Antibody mutations against a helical patch of a DUF4286 protein

A glutamate on a helix, with a tryptophan about two turns away, marked the site on our target, a DUF4286 family protein from Bacteroidota. The binder was an antibody Fv, numbered sequentially along each chain. All structures and outcomes here came from computer prediction, and none was measured at the bench.

Target: MYIYNVTINIDETIHQEWLVWIENHIREMLATGRFLSARLIQVLVEEETGGVTYSIQYTADSRKSF

Starting design: VH: QVQLKQSGPGLVQPGGSLSITCTVSGFTLTSGSIHWVRQSPGKGLEWLGVITSDGLAGYNTPFTSRLSINKDNSKSQVFFKMNSLQSNDTAIYYCARIDFFRGMAMHYWGQGTLVTVSA VL: DIQMTQSPVILSVSPGERVSFSCRASQSVSNFLHWYQQRTNGSPRLLIKYATTLESGIPSRFSGSGSGTDFTLSINSVESEDIADYYCQQTLQSPWTFGAGTKLELK

This is the structural model for those sequences.
């Protein structure tokens, strides 16, 4: 089992719009049939530049799913 | 204005290959996904596959061995290629766009490309 | 795969009548159910997304209801421009699947 992780810091001014976008993007990634599941996780850290940090984790049963 | 324009109709001999270019305008290919759907008398509307904003392609199981979807973001073009066509592949082929800001429905469709596989 | 079953195959009505289109899923699709209209020689056109939400630019005489496995599209007063085929689609689970459609015609 493999985990593909993307970590991203989202500027506060686009945060709510990005949440709508990323939820649909995650579902499109699942629609490819390449991943078993996905999680969107807020990372509780203080960034020097501000913003909100997220980790997006996709699980797969093979490296070829990537 | 969002538009998807498909390359023109095709006549394909059995065992031949199909190539369709979907040219998009009014949005970027990195802001959403492009799906491919065909419509035939035998099977109606059939989902064929997707290319995501990141360029990852996925295919409906019956088509995995003979379908490829690619894109060129700088040219705003999506390329659909299918091999080994048979008479039951005769259909109208559509590209369609999902706007991730508006949900998971196909908001915009190309005009369709009629593909005829002659016996 | 999730099977989408539409009924009836054909609806024949007079202008101004109320009509309803049925769509059933073989397993729950939650609210990931969308309705499309396709006129003769046209591409599909999104009418309703997520079972109940009217797409921008679609007349208010169209409405959708249901969740889970049973869904309904309704036109409260049919107009001649509504002559078309109507399709439901689920987007909960890959592969995404469509119903076989219901044809609306005027008497």
């Amino acid at each position: 089992m493999y985990i593909y992780n993307v970590t991203i810091n989202i500027d506060e001014t686009i945060h709510q719009e990005w949440l709508v976008w990323i939820e649909n993007h995650i579902r499109e990634m699942l629609a490819t049939g390449r991943f078993l599941s996905a999680r969107l996780i807020q990372v509780l850290v203080e960034e020097e530049t501000g913003g909100v940090t997220y980790s997006i984790q996709y699980t797969a049963d093979s490296r070829k799913s990537f | 204005q969002v538009q998807l324009k498909q390359s023109g109709p095709g006549l394909v001999q059995p065992g031949g290959s199909l190539s369709i270019t979907c040219t998009v305008s009014g949005f970027t290919l990195t802001s959403g996904s492009i799906h491919w759907v065909r419509q035939s008398p035998g099977k109606g509307l059939e989902w064929l596959g997707v290319i995501t904003s990141d360029g990852l392609a996925g295919y409906n199981t019956p088509f995995t061995s003979r379908l490829s979807i690619n894109k060129d973001n700088s040219k705003s073009q999506v390329f659909f290629k299918m091999n080994s066509l048979q008479s039951n592949d005769t259909a109208i082929y559509y590209c369609a766009r999902i706007d991730f800001f508006r949900g998971m429905a196909m908001h915009y469709w190309g005009q369709g490309t009629l593909v005829t596989v002659s016996a | 795969d999730i099977q989408m079953t539409q009924s009836p195959v054909i609806l024949s009505v007079s202008p101004g009548e109320r009509v309803s289109f049925s769509c059933r899923a073989s397993q729950s699709v939650s609210n990931f159910l969308h309705w499309y209209q396709q006129r003769t020689n046209g591409s599909p056109r999104l009418l309703i997304k997520y079972a109940t939400t009217l797409e921008s630019g679609i007349p208010s005489r169209f409405s959708g209801s249901g969740s889970g496995t049973d869904f309904t599209l309704s036109i409260n007063s049919v107009e001649s421009e509504d002559i078309a085929d109507y399709y439901c689609q689920q987007t909960l689970q890959s592969p995404w699947t469509f119903g076989a459609g219901t044809k609306l015609e005027l008497k």

That glutamate, target E28, lay in a helical stretch running from V20 to T32, followed by a loop carrying R34. The heavy chain made most of the contacts. Each design was built on the current lead, initially the starting antibody, and compared with it.

1. With heavy-chain A57R in CDR-H2 and light-chain S94W in CDR-L3, the modelled interface deteriorated sharply. A57 had hydrogen-bonded through its backbone to target R34, and S94 to the backbone of target A31. No reliable pose emerged, so charge repulsion near R34 and crowding near A31 were only possibilities.

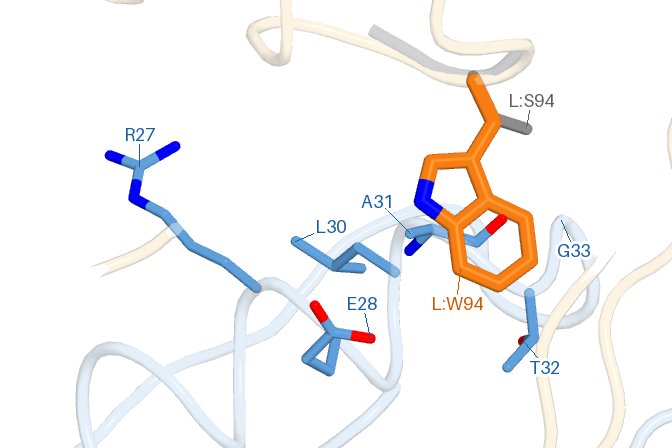
Light-chain S94W near target A31 and T32, with the old side chain gray, the new one orange and target residues blue. Each close-up shows one of several predicted models, with close polar atoms joined by dashes; the discussion ignores those that don't recur across predictions.

2. Heavy-chain S33R in CDR-H1, with F100M and F101W in CDR-H3, made the modelled interface much worse. S33 had hydrogen-bonded to target E28, while the phenylalanines covered target W21 and its neighbours. Arginine can pair with glutamate but might not have fitted in a serine's space; the uncertain placement left this open.

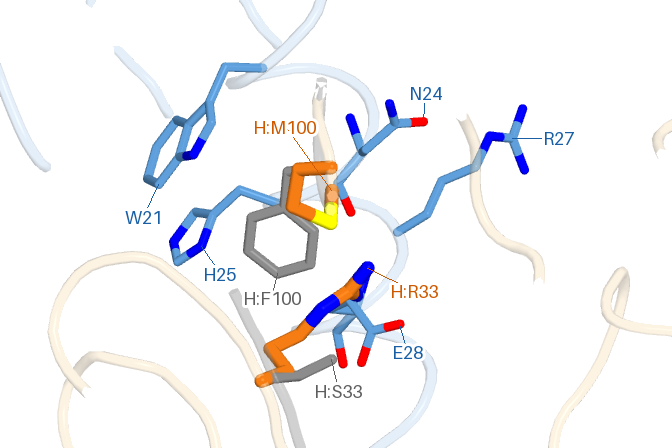
Heavy-chain F100M and S33R beside target W21, N24 and E28.

3. The modelled interface deteriorated with heavy-chain S31T in CDR-H1 and light-chain S94D. S31 had made a backbone hydrogen bond to target W21. Aspartate may have been a poor partner for the backbone of target A31, but the variant could not be positioned with confidence.

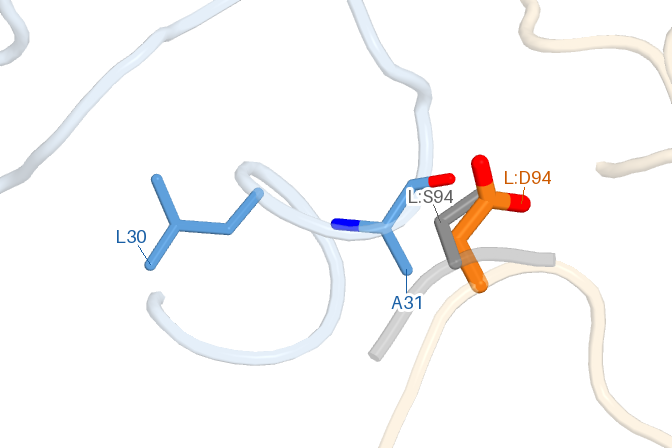
Light-chain S94D beside target L30 and A31.

4. Heavy-chain S53N in CDR-H2 and light-chain L92N in CDR-L3 left the modelled interface essentially unchanged. Asparagine kept the serine's hydrogen bond to target H25 and added packing against W21. Light-chain position 92 lost only a glancing contact with target R27, so little seemed to be at stake there.

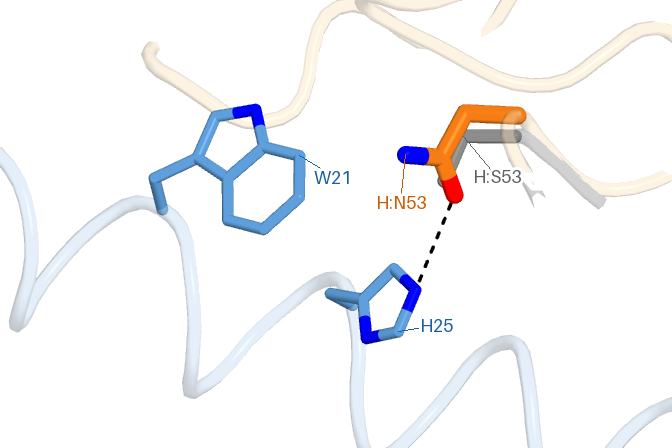
Heavy-chain S53N beside target W21 and H25.

5. Pairing heavy-chain G58P in CDR-H2 with light-chain F32H in CDR-L1 brought a large deterioration of the modelled interface. G58 had grazed target T32, and F32 had rested against target R27. Proline could have distorted the backbone, and histidine offered arginine a poorer aromatic face, but there was no dependable structure to check.

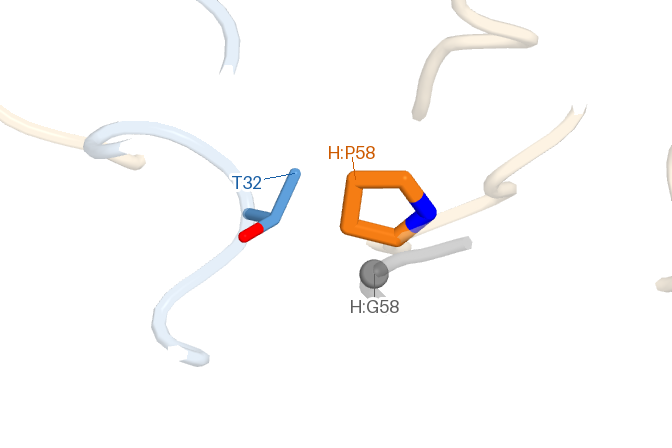
Heavy-chain G58P beside target T32.

6. Heavy-chain G58D came next, with light-chain Y50G in CDR-L2, and the modelled interface deteriorated severely. The original residues had only brushed target T32 and N24, respectively. Such faint contacts did not explain why the prediction failed to settle on a pose.

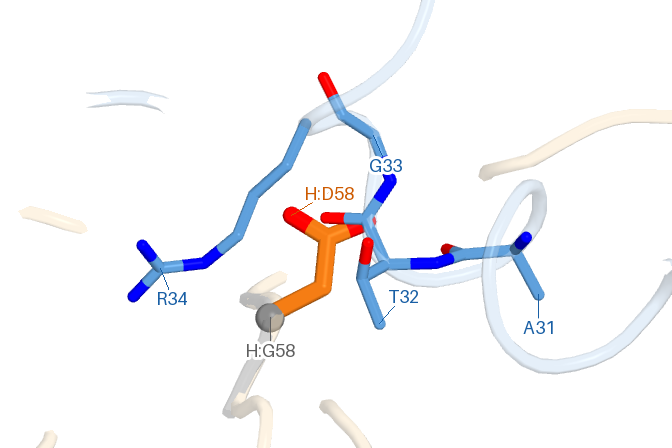
Heavy-chain G58D near target T32 and R34.

7. Under heavy-chain G58H and F101H, the modelled interface fared far worse. F101 had packed against target E17 and W21, and a smaller, more polar ring may have covered them less well. Glycine 58 had also gained a side chain again, and with the pose unresolved, the effects could not be separated.

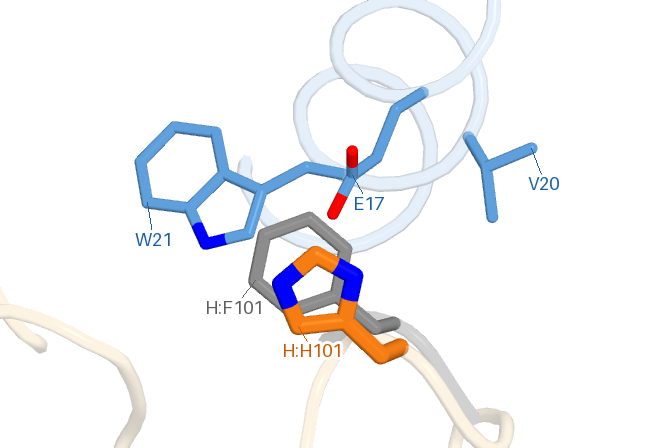
Heavy-chain F101H near target E17, V20 and W21.

8. Heavy-chain I98E and F100W, both in CDR-H3, plus light-chain L92Y, held the modelled interface about level. W100 kept target W21 and N24 but lost H25 and E28, while positions 98 and 92 made no lasting contact. Heavy-chain T52 and S53 picked up target E28 as S33 lost its hydrogen bond there and F101 lost its packing. Gains and losses apparently cancelled.

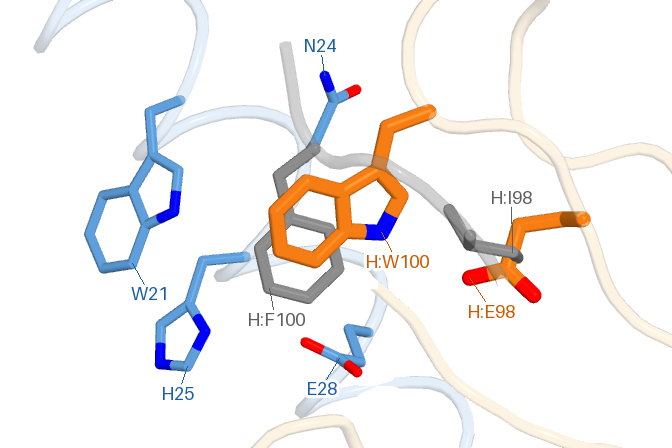
Heavy-chain F100W and I98E with target W21, N24, H25 and E28.

9. The modelled interface deteriorated greatly with heavy-chain D54R and G58E, both in CDR-H2. D54 had hydrogen-bonded to target H25, and arginine replaced a short acceptor with a long, positive donor. That mismatch, or the loss of glycine, may have accounted for the lack of a trustworthy pose.

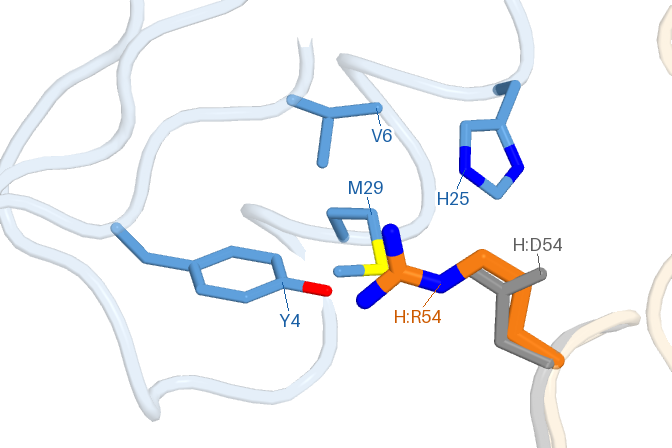
Heavy-chain D54R near target H25 and M29.

10. Heavy-chain F100W and M104D, both in CDR-H3, improved the modelled interface. W100 kept the backbone hydrogen bond to target N24 and its packing on N24 and E28, trading W21 and H25 for R27 and A31. D104 gave up methionine's broad packing but put a negative charge near target R27, although it touched only lightly. Heavy-chain T52 and S53 again engaged E28. Neither mutation could be credited alone, and both were carried forward in the new lead.

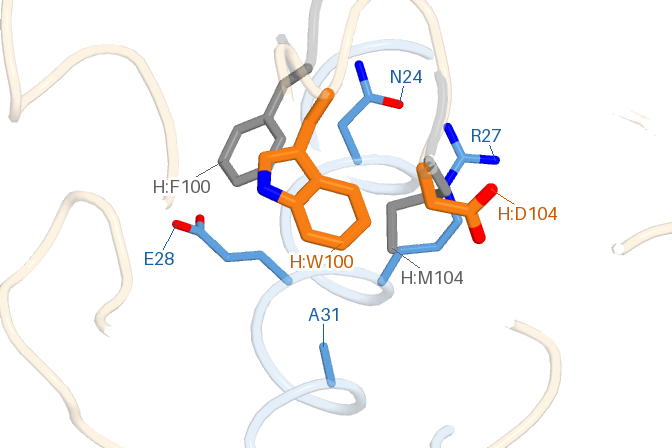
Heavy-chain F100W and M104D with target N24, R27, E28 and A31.

11. With heavy-chain T52S, L56I and A57G, all in CDR-H2, the modelled interface deteriorated. S52 still met target E28 and G57 kept the backbone bond to R34, but I56 lost leucine's contact with T32. Less nonpolar cover and a more flexible loop were plausible causes.

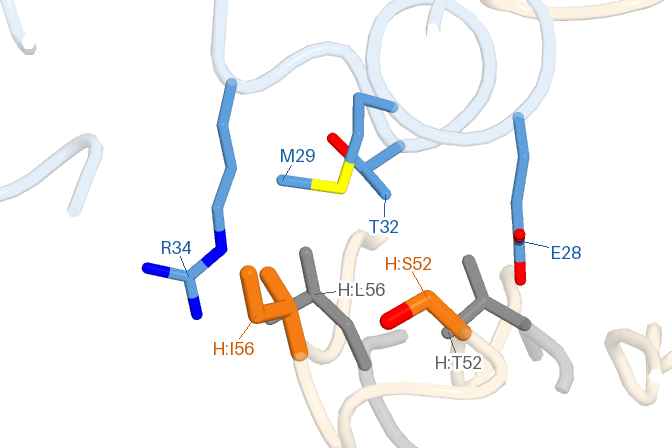
Heavy-chain L56I and T52S beside target E28, M29, T32 and R34.

12. Heavy-chain W100F, a reversion, together with light-chain S94A, set the modelled interface back. Phenylalanine returned to target W21 and H25, leaving R27 and A31. Alanine still packed against target A31 but had no hydroxyl to bond with its backbone. Either loss could have mattered.

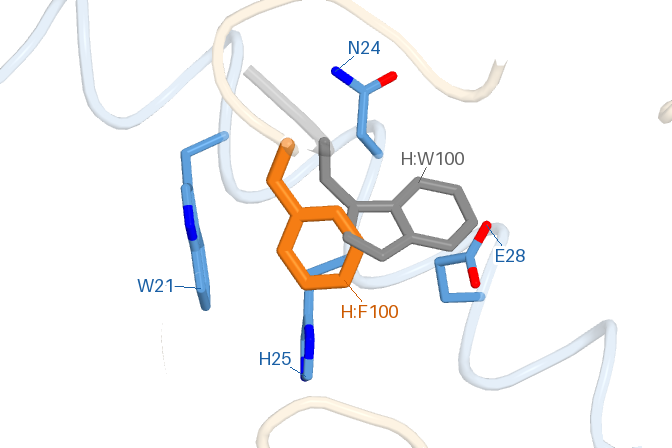
Heavy-chain W100F with target W21, N24, H25 and E28.

13. A steep deterioration of the modelled interface followed heavy-chain V50I in CDR-H2, G58L and D104F. V50 had packed against target T32, with G58 close by, so larger residues may have crowded that spot. Phenylalanine also removed the charge near target R27. No credible pose was available to distinguish these ideas.

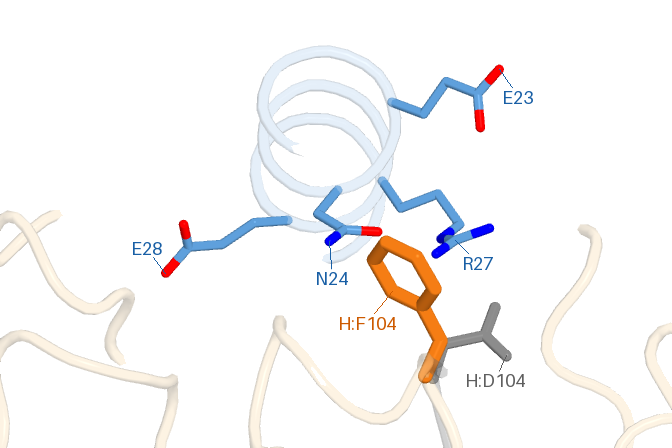
Heavy-chain D104F near target N24, R27 and E28.

14. Heavy-chain W100F and D104S, with light-chain W96P in CDR-L3, worsened the modelled interface. F100 regained its original contacts, while uncharged S104 merely skimmed target N24, R27 and E28. P96 no longer reached target A31. With both tryptophans gone, that alanine had probably lost useful cover.

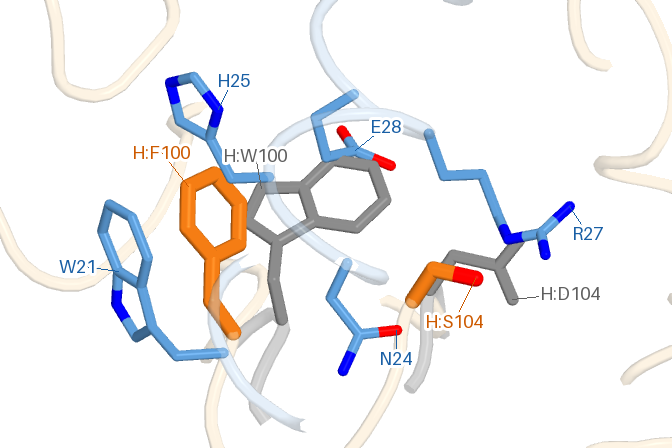
Heavy-chain W100F and D104S with target W21, N24, R27 and E28.

15. The modelled interface was about the same after heavy-chain S33A and light-chain Q93S in CDR-L3. In the current lead, S33 hardly reached target E28; alanine packed against it and made a backbone hydrogen bond. Neither residue at light-chain 93 held a contact. The serine hydroxyl at heavy-chain 33 thus appeared dispensable by this stage.

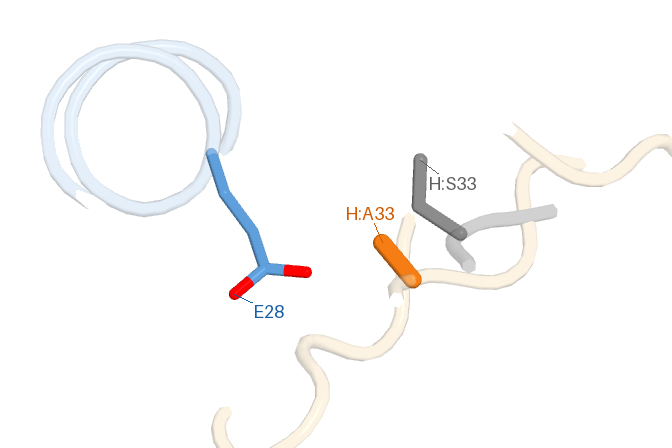
Heavy-chain S33A beside target E28.

16. When heavy-chain T52I and W100F joined light-chain S94A, the modelled interface improved. Threonine had packed only against target E28, whereas isoleucine also reached M29 and T32. F100 lay across target W21, N24, H25 and E28, and A94 lightly touched the region around A31. Design 12 had differed only in lacking T52I and had deteriorated, so the isoleucine earned the credit, probably through wider hydrophobic packing. All three mutations entered the current lead.

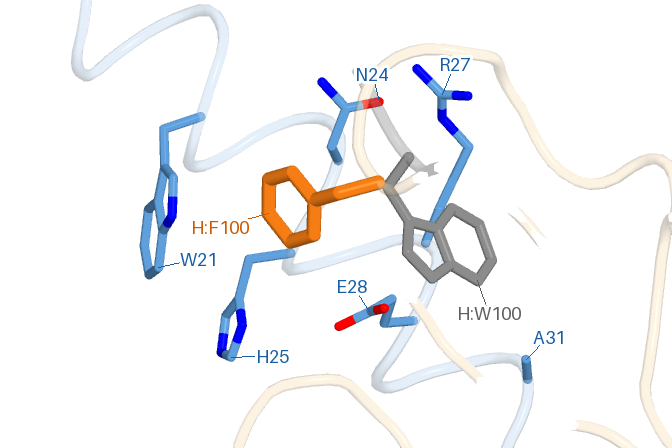
Heavy-chain W100F with target W21, N24, H25 and E28.

17. Heavy-chain L29Y in CDR-H1 and F101Y improved the modelled interface. Y101 packed against target V20 and W21 just as phenylalanine had, and position 29 made no persistent contact before or after. The contacts did not explain the gain, and both tyrosines were kept.

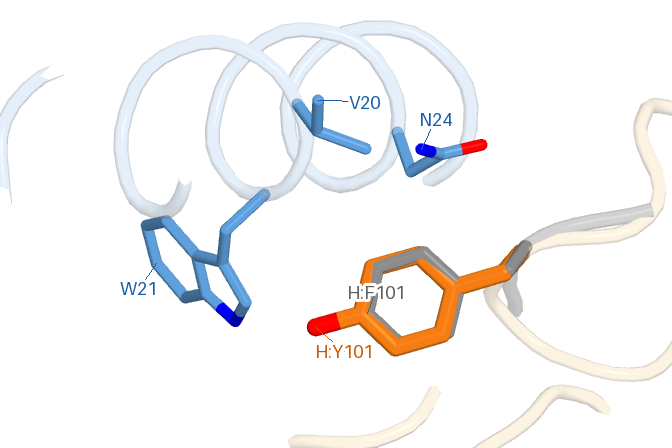
Heavy-chain F101Y beside target V20, W21 and N24.

Design 17 was the best overall, with a confidently predicted interface that was far better than the starting one. It carried heavy-chain L29Y, T52I, F101Y and M104D, plus light-chain S94A.

Final design: VH: QVQLKQSGPGLVQPGGSLSITCTVSGFTYTSGSIHWVRQSPGKGLEWLGVIISDGLAGYNTPFTSRLSINKDNSKSQVFFKMNSLQSNDTAIYYCARIDFYRGDAMHYWGQGTLVTVSA VL: DIQMTQSPVILSVSPGERVSFSCRASQSVSNFLHWYQQRTNGSPRLLIKYATTLESGIPSRFSGSGSGTDFTLSINSVESEDIADYYCQQTLQAPWTFGAGTKLELK

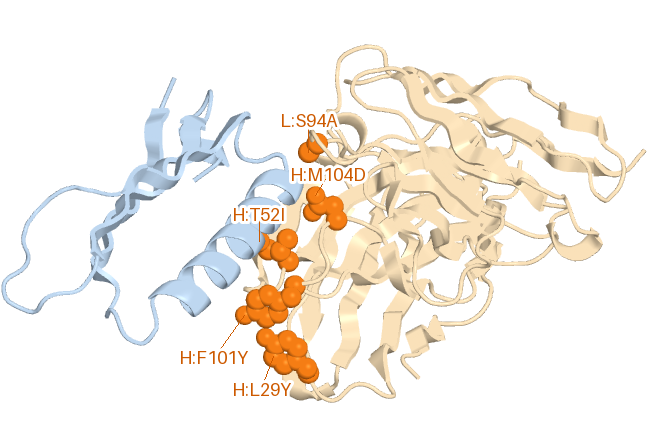
The final complex, with the target pale blue, the binder pale orange and side chains that differ from the start as orange spheres.

So what did this target want? The predictions favored nonpolar cover over target M29 and T32, supplied by heavy-chain V50, L56 and, with the clearest evidence, I52. They favored aromatic rings at heavy-chain 100 and 101 along the helix around target W21, and retained light-chain W96 against target A31. In the final model, heavy-chain S53 hydrogen-bonded to target E28, the backbone of A57 bonded to target R34, and D104 formed a salt bridge with target R27. That suggested a small polar residue at 53 and an acid at 104.

The predictions argued against replacing heavy-chain G58, introducing arginine at heavy-chain 33, 54 or 57, putting tryptophan or aspartate at light-chain 94, or exchanging light-chain W96 for proline. Each of those changes came with other mutations, so they remained cautions rather than isolated effects.